Interviewer: What surface does the binder cover? The target is a DsrE family protein from Bacillota: MSNKVLIIIATGEKEKALTGFFFAINSLKNEWFESVKVVLMGPSENLMANNQELQELTSDIFKYESPFACRFIAENNGLSENLVGQGYEVEYVGPIIATFIKAGYLPMVY

The binder is a 92-residue minibinder, starting as: DLAQFFRQFGLFLNGVKDLAEIIKKGKKKKKSKKKAKRAKKWAKNLFRQAKVFYRKFKKAGVSSDILDLLEDIIEVLAEALSEDSDVFKYKN

Folding the sequences together gives this model.
């Protein structure tokens, strides 16, 4: 039974993205799992780069874990500096996701 | 746009303030290994953020007071993250 969770937030929908972030934040605050990792991959990157309310509501995450954001998408949409300035680790996330899954992280996709 | 960057800068400054409070509390009682490593990671992240804001604001021509503040934050974080610092030491 996995005690490690990989939360992938791909959605461009505000409420769905927020649900994923709040699950991650609460999981980290309450230590529900041994490890929680967060990855932005897709429309969520534009969403988090441009939505001030979501930035404010989710800012607590950086105290616990720095989420990853996909570099390919961030660079293609000109978001890299914005996302790094918020605290995201902008990296090529394919190999990162594969590494976490191989290490026994249970993926949850929002 | 510049207004968006100033709002994000506010969130960054709140993060710096919160980290300073965590360090202050840690001086009174040493943190667990997990909490100390988390705080150090966050400090590294804030250090990277500070450099991004410095470049953005310098390019935008903002007041030297803001740039001086960012230089001070960068220097304090660099010192705290140095090998000789005990800011993030922990109890096993």
């Amino acid at each position: 039974m996995s005690n490690k969770v990989l939360i992938i937030i791909a959605t461009g929908e505000k409420e769905k993205a927020l649900t994923g972030f709040f699950f991650a934040i609460n999981s980290l605050k309450n230590e529900w799992f041994e490890s929680v990792k967060v990855v932005l991959m897709g429309p969520s990157e534009n969403l988090m780069a441009n939505n001030q309310e979501l930035q404010e509501l989710t800012s607590d995450i950086f105290k616990y874990e720095s989420p990853f954001a996909c570099r390919f998408i961030a660079e293609n949409n000109g978001l890299s500096e914005n996302l790094v300035g918020q605290g995201y680790e902008v990296e090529y996330v394919g190999p990162i996701i594969a590494t976490f899954i191989k290490a026994g992280y249970l993926p949850m996709v929002y | 746009d510049l207004a968006q960057f100033f709002r994000q800068f506010g969130l960054f400054l709140n993060g710096v303030k919160d980290l300073a409070e965590i360090i202050k509390k840690g001086k009174k009682k040493k943190k667990s290994k997990k909490k100390a490593k988390r705080a150090k990671k966050w400090a590294k992240n804030l250090f990277r953020q500070a450099k991004v804001f410095y470049r953005k604001f310098k390019k935008a021509g903002v007041s030297s007071d803001i740039l001086d503040l960012l230089e001070d934050i960068i220097e304090v974080l660099a010192e705290a993250l140095s090998e000789d610092s005990d800011v993030f030491k922990y109890k096993n």

Designer: Two binder helices lie across a largely helical face, which includes the target's Q52 to E65 and E81 to G87 and mixes charged groups, aromatic rings and exposed backbone. All structures and binding effects here are computed predictions, not measurements.

Interviewer: What happens when the binder changes R to Q at position 38 and Q to M at position 49?

Designer: That candidate ranks worse than the start. Binder R38 lies against target K63 and Y64, hydrogen bonding to the Y64 backbone; the shorter glutamine only touches Y64. M49 keeps the contacts with target G85 to G87, so I suspect position 38.

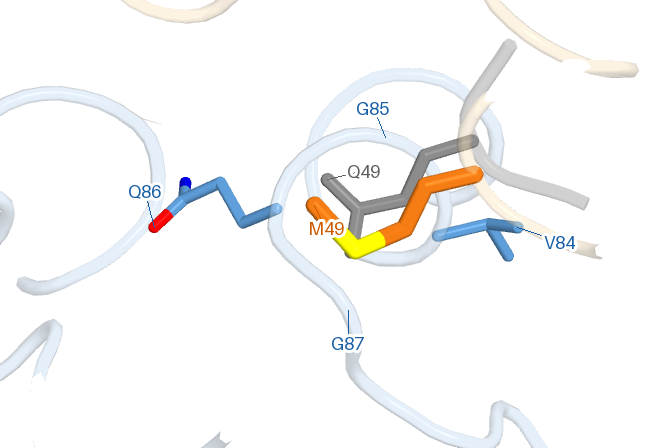
Q to M at position 49 near target V84 to G87, with the old side chain gray, the new orange and target residues blue. These views use one predicted model apiece and draw its polar contacts as dashes; the discussion ignores those that don't recur across predictions.

Interviewer: And R to A at position 7, with R to D at position 38?

Designer: It also ranks worse. Binder A7 still meets target Q52, but D38 only grazes target Y64, losing K63 and the hydrogen bond. Aspartate probably lacks the reach.

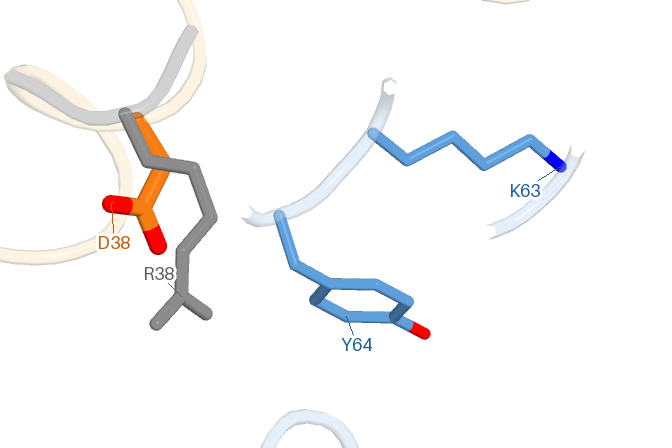
R to D at position 38, beside target K63 and Y64.

Interviewer: What about W to F at position 42?

Designer: This ranks better and becomes the best design so far. Both rings rest against target F62 and K63, while binder K41 gains a salt bridge to target E89. The smaller ring may let the helix settle more comfortably.

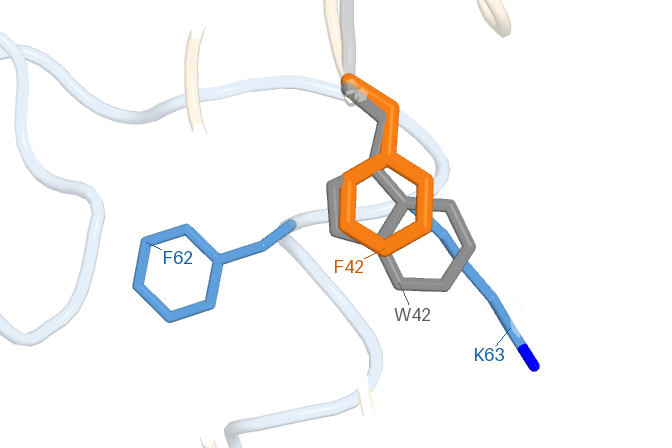
W to F at position 42, beside target F62 and K63.

Interviewer: From there, R to F at position 38 and K to L at position 41?

Designer: The ranking is far worse, with no reliable placement of the binder. Leucine cannot make binder K41's salt bridges to target E65 and E89, and R38 goes too. Stripping positive charge beside these glutamates is a plausible cause.

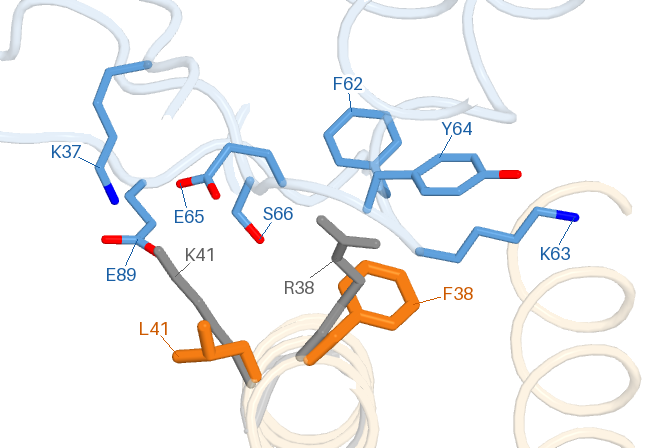
R to F at position 38 and K to L at position 41, overlaid on the earlier pose near target Y64, E65 and E89.

Interviewer: Suppose we take R to W at position 38, K to N at position 41 and K to F at position 56?

Designer: That ranks worse. Binder W38 keeps the Y64 backbone bond and reaches target L28, and F56 still touches target E81. But N41 finds no lasting partner, so the lost salt bridges may matter.

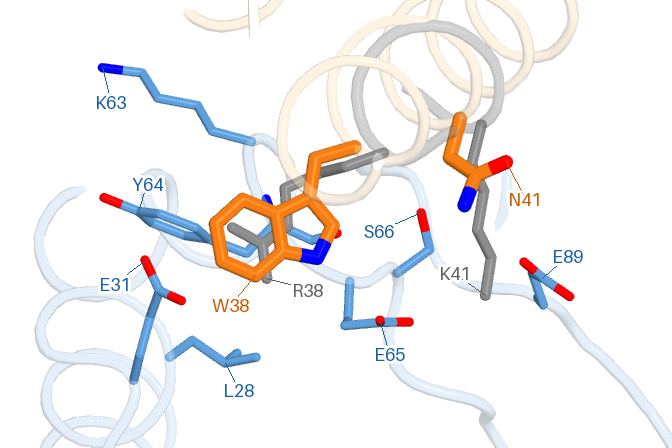
R to W at position 38 and K to N at position 41, near target L28, Y64, E65 and E89.

Interviewer: How about K to H at position 34, R to W at position 38 and V to Y at position 52?

Designer: Worse than the best design so far. Binder H34 and Y52 add hydrogen bonds to target E31 and the E81 backbone. However, W38 lacks arginine's backbone bond, and binder L11 leaves target Q55 and E56. The bulkier rings may shift the binder.

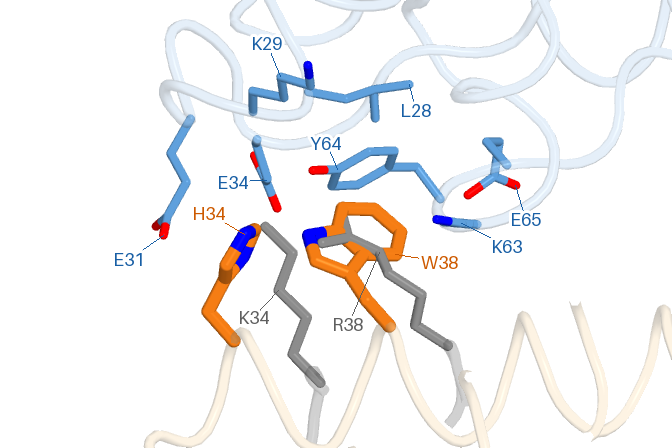
R to W at position 38 and K to H at position 34, near target L28, E31 and Y64.

Interviewer: What of D to N at position 18 with R to K at position 38?

Designer: It ranks far worse, and the binding mode becomes uncertain. Asparagine should ease binder D18's repulsion from target D60, and lysine preserves the charge at 38. Perhaps arginine's broader hydrogen-bonding tip matters, but the edits cannot be separated.

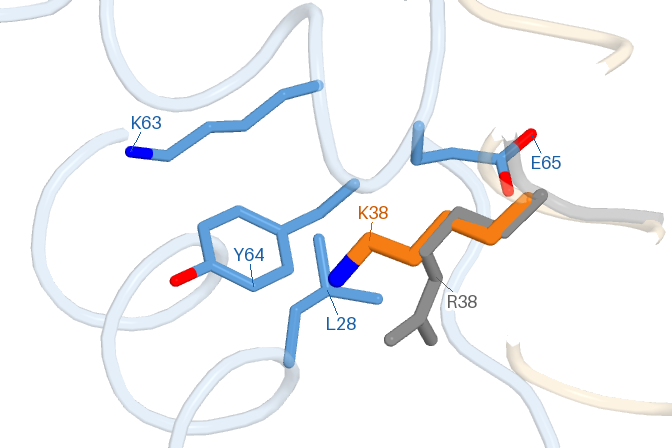
R to K at position 38, overlaid on the earlier pose near target K63, Y64 and E65.

Interviewer: And Q to D at position 4, K to W at position 41 and V to Y at position 52?

Designer: Far worse again, with no trustworthy complex to inspect. Binder Q4 only skims the target, so likelier causes are losing K41's salt bridges or crowding target E81, V84 and G85 with tyrosine.

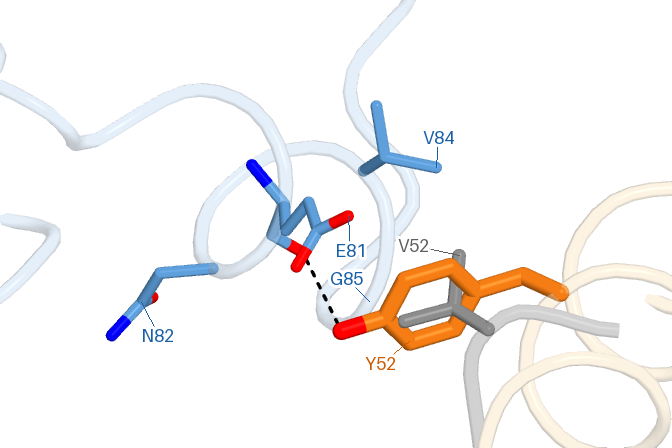
V to Y at position 52, near target E81, V84 and G85.

Interviewer: What do R to Y at position 7 and F to A at position 53 do?

Designer: They rank far worse and leave the docking unresolved. Binder R7 leans on target Q52, while F53 only brushes target G85. Those modest contacts don't explain so large a drop.

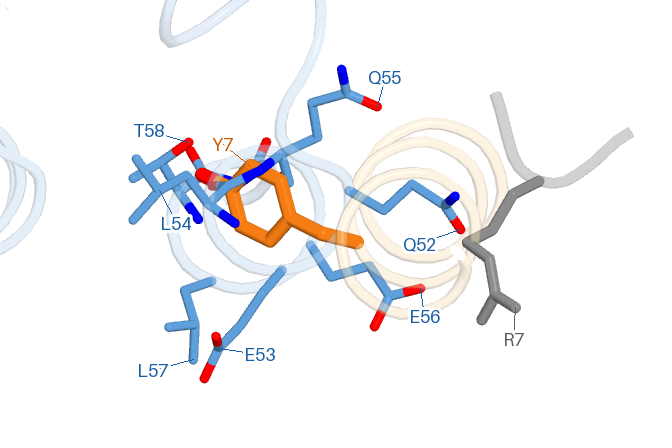
R to Y at position 7, overlaid on the earlier pose near target Q52, Q55 and E56.

Interviewer: Take G to K at position 15 and Q to A at position 49.

Designer: The pair ranks better, and both edits carry forward. Where glycine had no stable contact, binder K15 lies along target F62 and hydrogen bonds to the Q86 backbone. A49 touches only target G85, perhaps allowing a closer approach. Binder R38 also trades its side-chain packing against target K63 and Y64 for a salt bridge with E65.

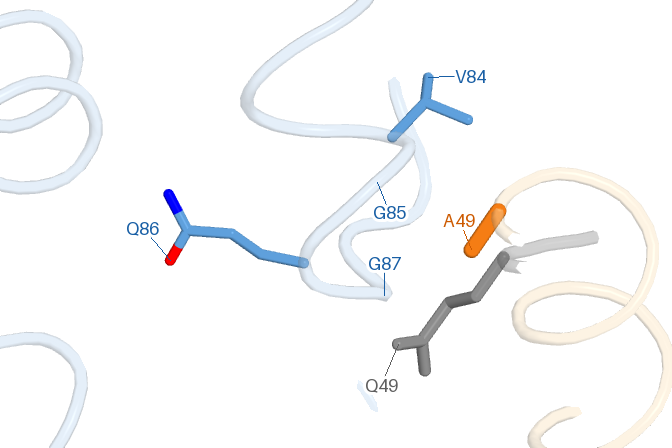
Q to A at position 49, beside target V84 to G87.

Interviewer: Then Q to S at position 8, K to A at position 15 and F to E at position 53?

Designer: This candidate ranks far worse, with no dependable pose. Alanine removes binder K15's reach, serine may fall short of Q8's hydrogen bond to target Q55, and glutamate replaces the ring against target G85. Any could contribute.

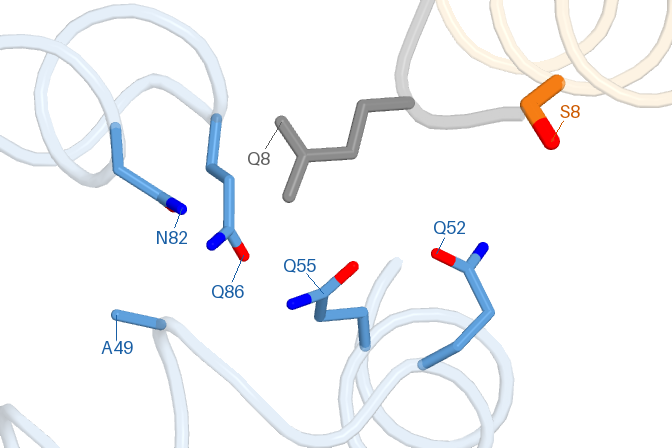
Q to S at position 8, overlaid on the earlier pose near target Q55, N82 and Q86.

Interviewer: How does R to K at position 48 fare with V to W at position 52?

Designer: Far worse; the binder's position is unclear. Binder R48 is peripheral, whereas V52 sits against target E81 and V84. Tryptophan may be too big there, consistent with the tyrosine candidates.

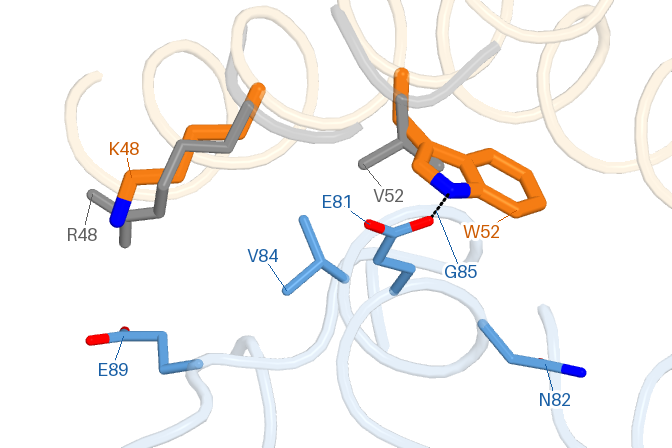
V to W at position 52 and R to K at position 48, near target E81, V84 and E89.

Interviewer: What about Q to K at position 4, K to M at position 31 and K to R at position 41?

Designer: Together they rank better, giving a new best design so far. Binder K41 was bridging only to target E89. R41 pairs with both E65 and E89, hydrogen bonds to the S66 backbone and touches F68, despite the target's positive K37 nearby. Binder K4 stays marginal and M31 has no regular contact, so arginine is the likely contributor, though it isn't isolated.

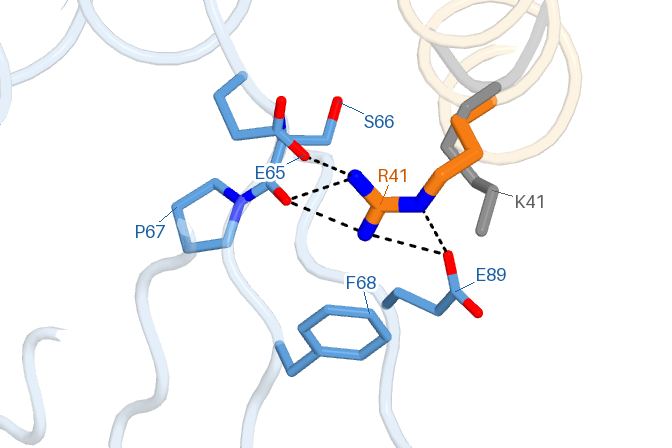
K to R at position 41, among target E65, S66, F68 and E89.

Interviewer: And R to Q at position 48, F to Y at position 53 and R to K at position 55?

Designer: The ranking is about the same, so these are not kept. Binder position 48 remains peripheral, Y53 covers target G85 as phenylalanine does, and K55 preserves the salt bridge to target E81.

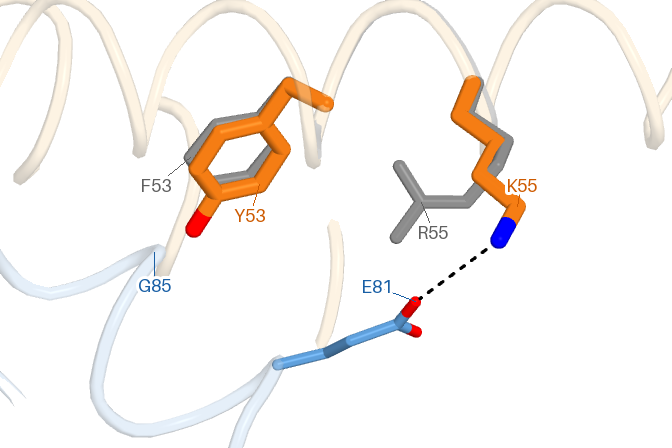
F to Y at position 53 and R to K at position 55, near target E81 and G85.

Interviewer: What comes of R to Q at position 7, L to F at position 11 and K to R at position 56?

Designer: That ranks worse. Binder Q7 still meets target Q52, and F11 target Q55 and E56. R56 keeps the E81 salt bridge but loses lysine's snug contact. Such small differences leave the cause unclear.

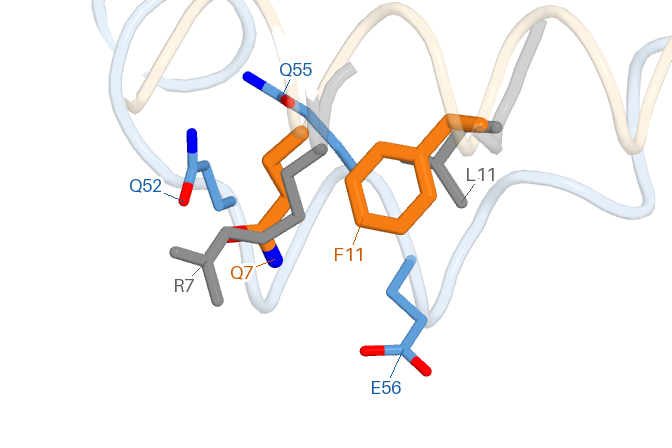
L to F at position 11 and R to Q at position 7, near target Q52, Q55 and E56.

Interviewer: And K to R at position 34?

Designer: No real change in rank, so lysine stays. Binder R34 keeps the hydrogen bond to the target's E34 backbone and adds a salt bridge to its side chain, possibly too exposed to water to help.

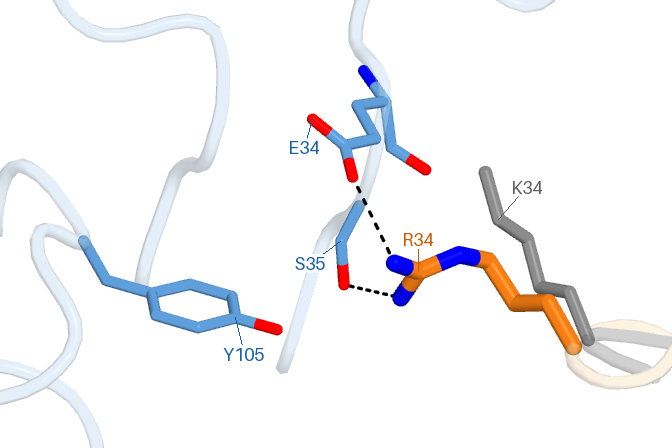
K to R at position 34, near target E34, S35 and Y105.

Interviewer: Which design is best overall?

Designer: The one carrying K4, K15, M31, R41, F42 and A49. It ranks far better than the start, with a confidently predicted interface: DLAKFFRQFGLFLNKVKDLAEIIKKGKKKKMSKKKAKRAKRFAKNLFRAAKVFYRKFKKAGVSSDILDLLEDIIEVLAEALSEDSDVFKYKN

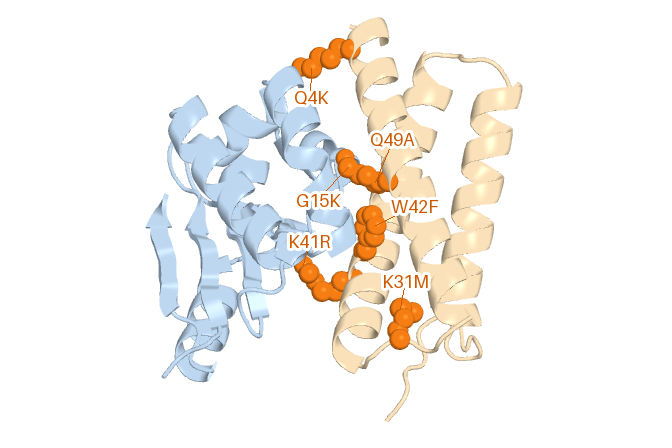
The final complex, target pale blue and binder pale orange, with side chains that differ from the start as orange spheres.

Interviewer: So what does this target want from a binder?

Designer: The predictions favor positive charge facing its glutamates: binder R38 at E65, R41 between E65 and E89, and R55 and K56 at E81. Around target F62 and K63, they favor phenylalanine over tryptophan at binder position 42, the only improvement traced to a single edit, with a long K15 reaching past F62 to the Q86 backbone.

Against the target's E81 to G85 stretch, compact A49 and V52 fit, with an aromatic ring at binder position 53. On the other helix, binder R7 and L11 cover target Q52, Q55 and E56.

They disfavor replacing R38, removing the charge at 41, and putting large rings at 52, although those warnings all come from combined edits.